Scientist: A histidine sits among the charged and hydrophobic side chains of the helical site this antibody Fv faces, on flagellar FliJ from Aneurinibacillus.

The target is: MSFVYSFQKILDMKEKEKEQAEINYSKSIQVLHREQQRLAHLEQNKQNMEQRLLQRKKNVSLAELKTNYEYIDHLQRLIVQAGESKERAEKDVEAKQFILSERAMDQKIWEKLKENSFEKYMKRVRQIEQKELDEIAVVRYYRQRVNPR

The starting Fv is: VH: DVQLQESGPSLVKPSQTLSLTCSVTGDSVSSGEWSWIRKFPGNRLEYMGYVSSDGSAYYNPSLKSRISITRDTSKNQYYLDLNSVTTEDTATYYCANQDLEYWGQGTLVTVSA VL: DIVLTQSPATLSVTPGNSVSLSCRASQSIISNLHWYQQKSHESPRLLIKYAYSRESGIPSRFRGRGRGTRFRLSINSVETEDFGMYFCQQGLEPPVTFGGGTKLEIK

A model of the two together, with the target as the first chain:
Amino acid sequence: MSFVYSFQKILDMKEKEKEQAEINYSKSIQVLHREQQRLAHLEQNKQNMEQRLLQRKKNVSLAELKTNYEYIDHLQRLIVQAGESKERAEKDVEAKQFILSERAMDQKIWEKLKENSFEKYMKRVRQIEQKELDEIAVVRYYRQRVNPR
Amino acid sequence: DVQLQESGPSLVKPSQTLSLTCSVTGDSVSSGEWSWIRKFPGNRLEYMGYVSSDGSAYYNPSLKSRISITRDTSKNQYYLDLNSVTTEDTATYYCANQDLEYWGQGTLVTVSA
Amino acid sequence: DIVLTQSPATLSVTPGNSVSLSCRASQSIISNLHWYQQKSHESPRLLIKYAYSRESGIPSRFRGRGRGTRFRLSINSVETEDFGMYFCQQGLEPPVTFGGGTKLEIK
């Protein structure tokens, strides 16, 4: 006698949905970490250029100075853009985390429903086994009384 | 269908620069991220770094002072330069795409005097 | 850096039997764990991405499971073509790191 759960296809689907939500959440975290790395890289480049400019101020032509400040301004614009990309990645992480928590709760609910069904099945199996044992005992009792030996 | 192929010298002397080329077909080097990985004798894999779609490169900190990854979008190639090599840099070198889904065939580079 | 520890280092199996390979991360990588197979003189071949997702063309006897810090790759009914090295790789936090590998060999 074996347990067959009538809604196993739905439980399997909820498990797949949870797995996909975990993948999407992992991807969003990976994207966020890459945006953080890009922002840190741009900030370091700007700091390095600013330090180089401070070290060279006595012997720098006006044209060189202008070019260096234009590059620093360019880096600052890139930093602003990278900051905005990071914020978008943060919001995507929050969205994916919310979806994952919903799918995890759905999967938990369906897993609990299967556990409840299995418990009902086991109670029925025990009842059947006890009834069979009782019937064997009754048959043996009457045979001993009818066929004395 | 993305294909990658490594090329370069198979023997490099200590203290020299190891220089490798990855040729890419089926995708543009100017889009996505393009990686270098190496496998040492004894089957240890090390991720070396990548070049990004904007031409910026990011390196494993273990190699930061010695490594350079660059690209040439007109040739659809990207490059690895590893400076001041030692015998410990003997490995099979692979190029790979962003998600490490497509790998080149690998090229064994031996560093020996 | 996130350290990936694979165990066992070597696993001997008779074809037809099933095996399970372990990968443990030094910190949670959620499900950002990928499995590769590498046979002698070949490039690594991606088998499973994101702990669960089989790549196109990978036989269904390969299954991944796990999350957080503990991951397993199962191979049901190992075939002779499955022998070789298996590596896990994380991509969640730079730098990308790989496990030390498990050699699957004929018993």
């Amino acid at each position: 006698m074996s347990f067959v759960y009538s809604f196993q296809k739905i439980l399997d689907m909820k498990e797949k949905e949870k797995e996909q939500a975990e993948i999407n959440y992992s991807k969003s975290i990976q994207v966020l970490h890459r945006e953080q790395q890009r922002l840190a890289h741009l900030e370091q480049n700007k700091q390095n250029m600013e330090q180089r400019l401070l070290q060279r101020k006595k012997n720098v032509s006006l044209a060189e100075l202008k070019t260096n400040y234009e590059y620093i301004d360019h880096l600052q614009r890139l930093i602003v853009q990278a900051g905005e990309s990071k914020e978008r990645a943060e919001k995507d992480v929050e969205a994916k985390q919310f979806i994952l928590s919903e799918r995890a709760m759905d999967q938990k609910i369906w897993e609990k429903l299967k556990e409840n069904s299995f418990e009902k099945y086991m109670k029925r199996v025990r009842q059947i086994e006890q009834k069979e044992l009782d019937e064997i005992a009754v048959v043996r009792y009457y045979r001993q009384r009818v066929n004395p030996r | 269908d993305v294909q990658l192929q490594e090329s370069g010298p198979s023997l490099v002397k200590p203290s020299q620069t190891l220089s490798l080329t990855c040729s890419v077909t089926g995708d543009s080097v100017s889009s996505g991220e393009w990686s270098w990985i190496r496998k040492f004798p004894g089957n240890r894999l090390e991720y070396m770094g990548y070049v990004s779609s904007d031409g910026s490169a990011y390196y494993n900190p273990s190699l930061k002072s010695r490594i350079s990854i660059t690209r040439d979008t007109s040739k659809n190639q990207y490059y690895l330069d590893l400076n001041s090599v030692t015998t410990e840099d003997t490995a099979t070198y692979y190029c790979a795409n962003q998600d490490l889904e497509y790998w080149g065939q690998g090229t064994l580079v031996t560093v020996s005097a | 850096d996130i350290v990936l520890t694979q165990s066992p280092a070597t696993l001997s199996v008779t074809p037809g039997n099933s095996v399970s390979l372990s990968c443990r991360a030094s910190q949670s990588i959620i499900s950002n764990l990928h499995w590769y197979q590498q046979k002698s003189h070949e490039s690594p071949r991606l088998l499973i991405k994101y702990a669960y997702s089989r790549e196109s063309g990978i036989p269904s006897r390969f299954r991944g499971r796990g999350r957080g810090t503990r991951f397993r790759l199962s191979i049901n009914s190992v075939e002779t073509e499955d022998f070789g090295m298996y590596f896990c790789q994380q991509g969640l936090e730079p730098p990308v790191t790989f496990g030390g590998g498990t050699k699957l060999e004929i018993k």

Colleague: Every structure and outcome here is computed, and nothing is measured. Numbering runs sequentially along each chain. Antibody residues are marked heavy or light; all others, like that histidine, His33, belong to the target.

Scientist: What about light Ser31 to Ile with light Tyr52 to Arg? In CDR-L1, the serine hydrogen-bonds to Ser26 and Glu22's backbone; in CDR-L2, the tyrosine lies against Glu19 and Ile23 and hydrogen-bonds to Glu22.

Colleague: The pair is predicted to boost binding and becomes the template, our running best. The isoleucine rests on Glu22 and Ile23, while the arginine forms a salt bridge with Glu22. Either hydrophobic cover or charge pairing could be responsible.

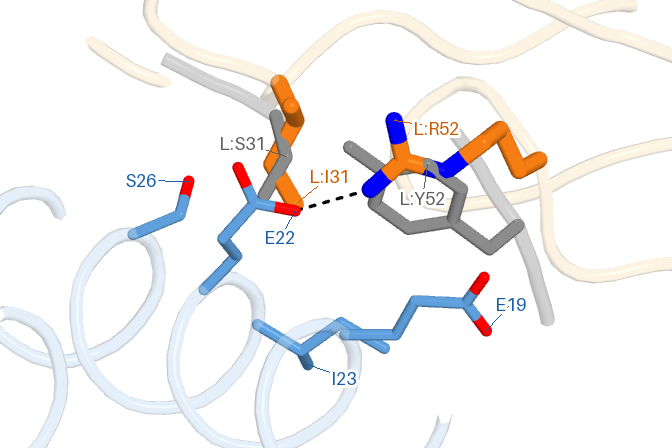
Light Ser31 to Ile and Tyr52 to Arg near Glu19, Glu22, Ile23 and Ser26, with old side chains gray, new ones orange and target residues blue. Each close-up shows one of several predicted models, with close polar atoms joined by dashes; some don't hold up in repeat predictions, and the text doesn't count them.

Scientist: And light Ile31 back to Ser, with heavy Tyr58 to Gly? That CDR-H2 tyrosine lies along Gln37, Arg38 and His41.

Colleague: This ranks worse. The glycine makes no lasting contact and the serine only grazes Glu22 and Ser26, so lost packing probably matters.

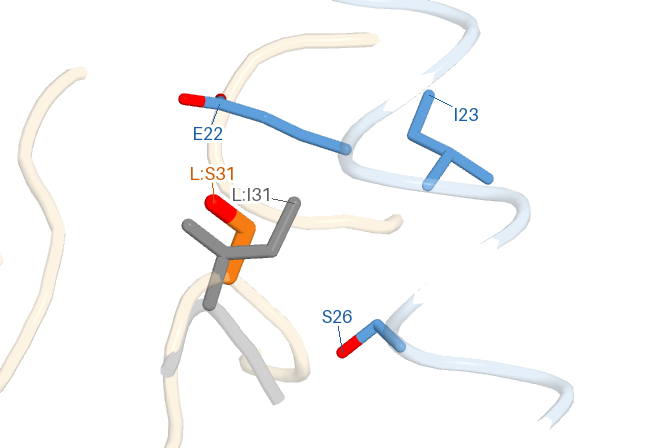
Light Ile31 to Ser beside Glu22, Ile23 and Ser26.

Scientist: Suppose light Ile31 goes to Leu, and heavy Asp54, salt-bridged to Arg38, goes to Trp?

Colleague: The predicted effect is negative. The leucine extends its packing to Glu19, but the tryptophan leans on Arg38 without balancing its charge, and light Asn32 loses its hydrogen bond to Gln30. Those polar losses may outweigh the packing.

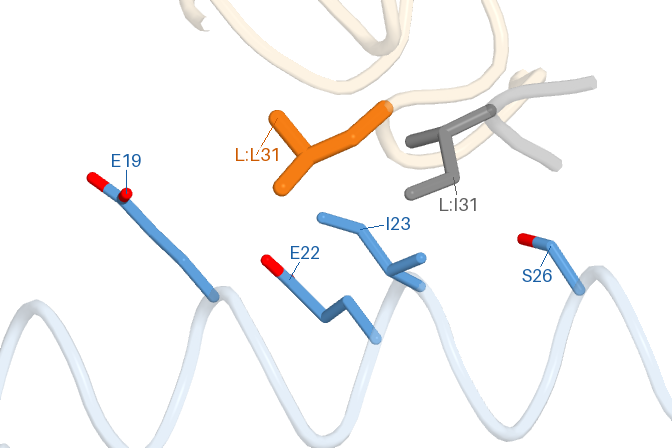
Light Ile31 to Leu among Glu19, Glu22, Ile23 and Ser26.

Scientist: Light Asn32 hydrogen-bonds to Ser26 and Gln30, and light Glu93, in CDR-L3, brushes His33. What of Asn32 to Met with Glu93 to Lys?

Colleague: That variant is more likely to bind, by the model, and is the new template. The methionine spreads over Ser26, Lys27 and Gln30, and the lysine lies against His33. Long, flexible side chains may fit this surface well, though neither mutation is isolated.

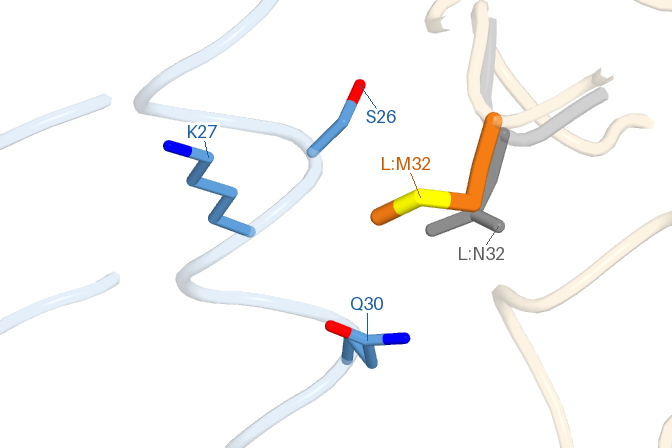
Light Asn32 to Met against Ser26, Lys27 and Gln30.

Scientist: Take heavy Tyr50 to Arg, with light Tyr50 to Asn, Leu92 to Phe and Pro94 to Val. The heavy tyrosine skims Gln37, and the light one covers Ile23 and Lys27. The leucine meets Ser26, Ile29 and His33; the proline, His33 and Gln37.

Colleague: It ranks far worse. The model cannot place the antibody reliably, so there are no new contacts to explain why.

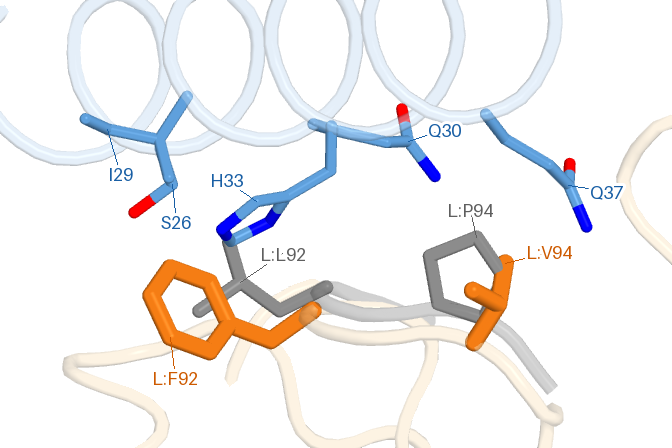
Light Leu92 to Phe and Pro94 to Val, overlaid on the template's pose near Ser26, Ile29, Gln30, His33 and Gln37.

Scientist: How about heavy Tyr50 to Phe and Ala57 to Ile, with light Leu92 to Ile and Lys93 to Ser? The alanine just reaches His41.

Colleague: It ranks about level, so the template stays. The phenylalanine meets Arg34, and heavy Ile57 finds no stable partner. Light Ile92 keeps the packing on Ser26 and Ile29 and a backbone hydrogen bond to His33, which light Ser93 also touches. The lysine's charge seems dispensable.

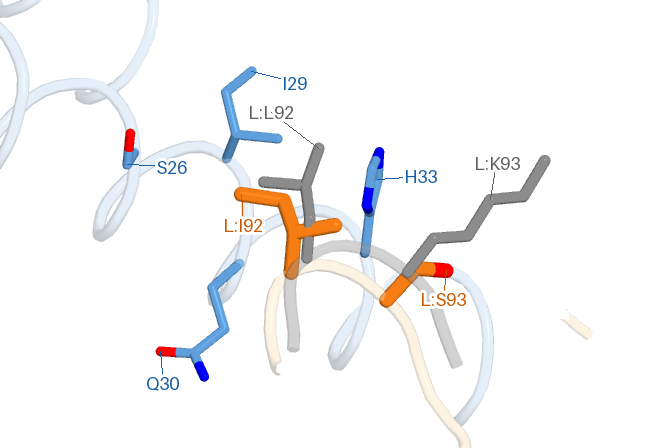
Light Leu92 to Ile and Lys93 to Ser near Ser26, Ile29, Gln30 and His33.

Scientist: And heavy Gly32 to Asn with light Ile31 to Thr? The glycine has no regular partner; the isoleucine now touches Glu22, Ile23 and Ser26.

Colleague: The predicted effect is neutral. The asparagine stays unengaged, while the threonine keeps Glu22 and hydrogen-bonds to Ser26, perhaps making up for leaving Ile23.

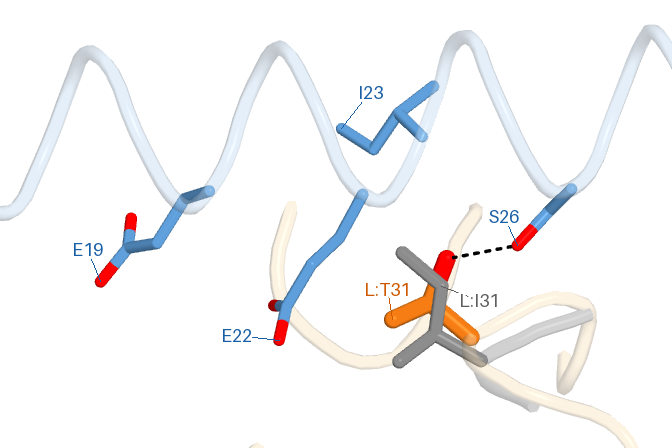
Light Ile31 to Thr beside Glu19, Glu22, Ile23 and Ser26.

Scientist: Consider heavy Tyr50 to Phe, with light Ile30 to Leu, Tyr50 to Asn and Arg52 to Gly. The isoleucine sits on Tyr25, Ser26 and Ile29, and the arginine here only grazes Glu19.

Colleague: These are predicted to diminish binding. The leucine keeps the same partners, but the phenylalanine and glycine hold nothing, and the asparagine hardly reaches Ile23. Uncovering Ile23 and Lys27 is a plausible cost.

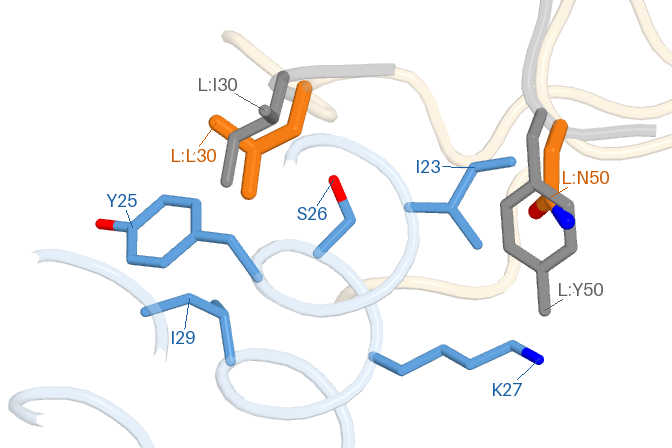
Light Ile30 to Leu and Tyr50 to Asn along Ile23, Tyr25, Ser26, Lys27 and Ile29.

Scientist: Heavy Glu33, in CDR-H1, forms a salt bridge with Arg34. What about Glu33 to Asp, with light Ile31 to Thr, Met32 to Asn and Arg52 to Tyr?

Colleague: Binding is less likely, by the model. The aspartate keeps the bridge, the asparagine and tyrosine regain their hydrogen bonds, and the threonine makes only glancing contact. Added polar bonds may not repay the packing lost at light 31 and 32, since such groups already bond well to water.

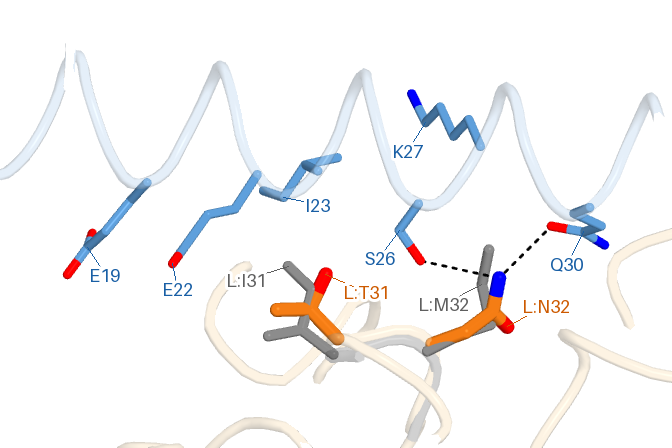
Light Met32 to Asn and Ile31 to Thr near Glu19, Glu22, Ile23, Ser26, Lys27 and Gln30.

Scientist: What of light Ile30 to Leu, Ser53 to Thr, Gly91 to Tyr and Pro94 to Leu? The serine skims Ile23, and the glycine's backbone hydrogen-bonds to Gln30.

Colleague: This ranks better and takes over as template. The tyrosine keeps that bond and adds packing against Gln30, and light Leu94 gains a backbone hydrogen bond to Gln37, something proline cannot donate. Light Leu30 leaves Tyr25, and the threonine still skims Ile23. The CDR-L3 gains look the likelier cause.

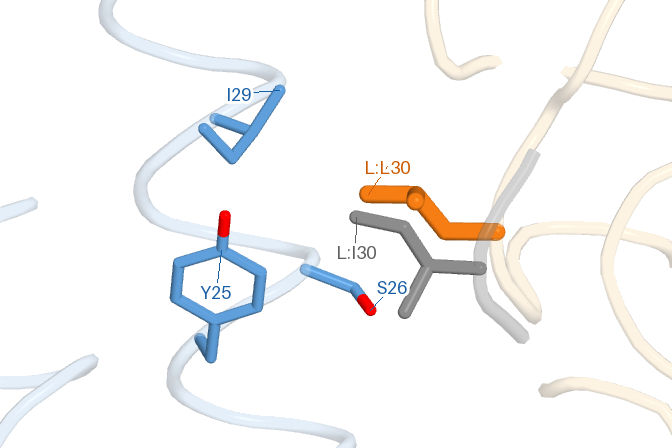
Light Ile30 to Leu beside Tyr25, Ser26 and Ile29.

Scientist: And heavy Glu33 to Pro with light Tyr50 to Ile? The originals still hold Arg34, and Ile23 and Lys27, respectively.

Colleague: The predicted effect is strongly negative, and no dependable pose emerges. Losing the acid, the ring or both could be responsible.

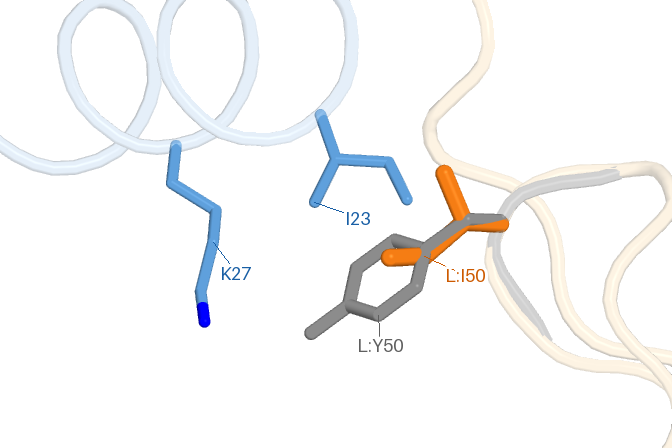
Light Tyr50 to Ile, overlaid on the template's pose at Ile23 and Lys27.

Scientist: Try light Ile31 to Thr, Arg52 to Gly, Lys93 to Arg and Leu94 to Asp. The arginine at light 52 now forms a salt bridge with Glu19.

Colleague: The variant ranks much worse. The threonine hydrogen-bonds to Ser26, the new arginine to His33, and the aspartate pairs with Arg34. But the glycine abandons Glu19, and light Tyr91 swings from Gln30 to Arg34, which may cost more.

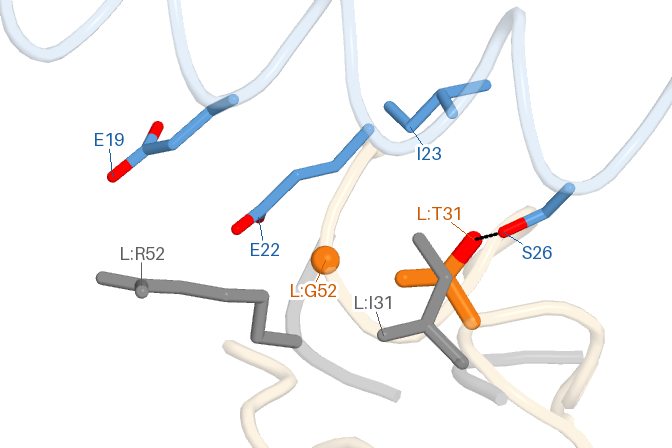
Light Ile31 to Thr and Arg52 to Gly near Glu19, Glu22, Ile23 and Ser26.

Scientist: What if light Leu94 to Asp, at the Gln37 contact, comes with only light Thr53 to Val?

Colleague: That is predicted to diminish binding. The valine skims Ile23 as before, and the aspartate scarcely meets Arg34 or Gln37. Light Tyr91 again loses its packing on Gln30, suggesting that the aspartate unsettles this loop.

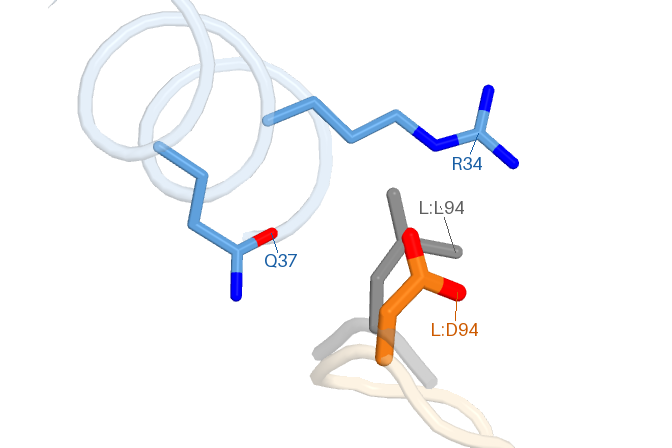
Light Leu94 to Asp near Arg34 and Gln37.

Scientist: How about heavy Glu33 to Ser and Tyr50 to His, with light Tyr50 to His and Tyr91 to Trp? Both heavy residues now engage Arg34, the tyrosine by a hydrogen bond.

Colleague: It is far less likely to bind, by the model, and the pose moves. Arg34 loses those partners, the light histidine holds Ile23 but not Lys27, and the tryptophan keeps only the backbone bond to Gln30. Several anchors seem to weaken together.

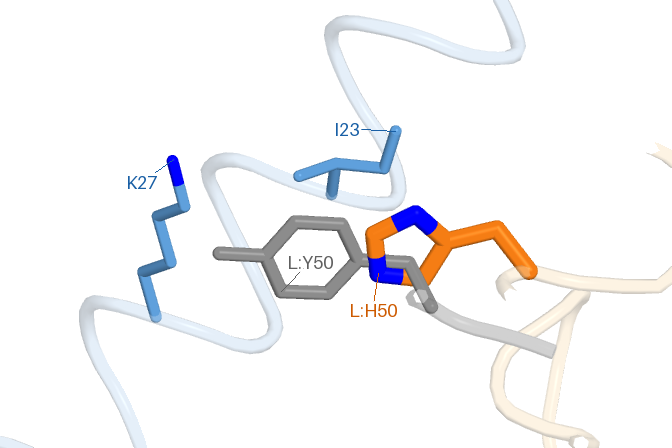
Light Tyr50 to His beside Ile23 and Lys27.

Scientist: And light Ile31 to Leu with light Tyr50 to Arg? Both originals rest on Ile23.

Colleague: This ranks far worse, with no trustworthy pose. Arginine might repel Lys27, though every variant replacing this tyrosine does poorly, so the missing ring is also suspect.

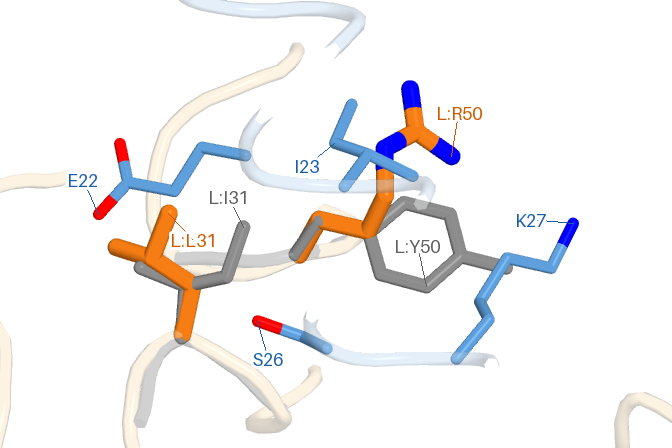
Light Ile31 to Leu and Tyr50 to Arg, overlaid on the template's pose near Glu22, Ile23, Ser26 and Lys27.

Scientist: Which design comes out best?

Colleague: The current template, with light Leu30, Ile31, Met32, Arg52, Thr53, Tyr91, Lys93 and Leu94 and an unchanged heavy chain. It ranks far better than the start, with moderate confidence in its predicted interface.

Its sequence is: VH: DVQLQESGPSLVKPSQTLSLTCSVTGDSVSSGEWSWIRKFPGNRLEYMGYVSSDGSAYYNPSLKSRISITRDTSKNQYYLDLNSVTTEDTATYYCANQDLEYWGQGTLVTVSA VL: DIVLTQSPATLSVTPGNSVSLSCRASQSILIMLHWYQQKSHESPRLLIKYARTRESGIPSRFRGRGRGTRFRLSINSVETEDFGMYFCQQYLKLPVTFGGGTKLEIK

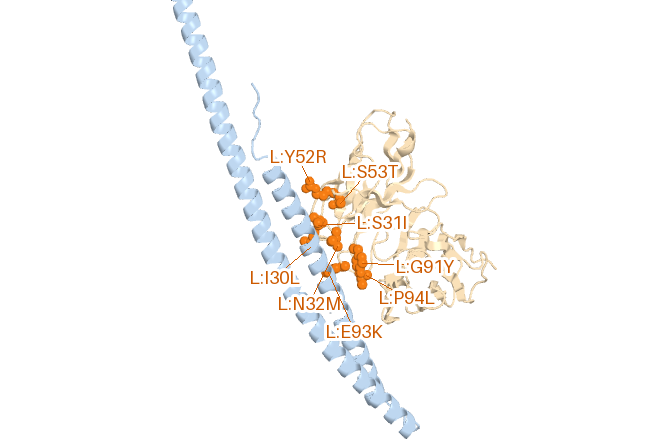
The final complex, with target pale blue, antibody pale orange and mutated side chains as orange spheres.

Scientist: So what does this target want?

Colleague: The predictions favor packing along the middle of the site: light Tyr50 over Ile23 and Lys27, isoleucine or perhaps threonine at light 31, methionine at light 32, tyrosine at light 91 against Gln30, and aliphatic side chains at light 30 and 92 on Ile29. Light Leu94 supplies a backbone bond to Gln37, while light 93, at His33, appears tolerant.

They also favor matching charges on either side: light Arg52 and framework light Arg67 for Glu19 and Glu22, and heavy Glu33, supported by heavy Tyr50, for Arg34. They argue against replacing light Tyr50, removing the acid at heavy 33, putting glycine at light 52 or aspartate at light 94, and broadly trading packing for polar bonds. Since mutations always come in groups, each single preference remains an inference.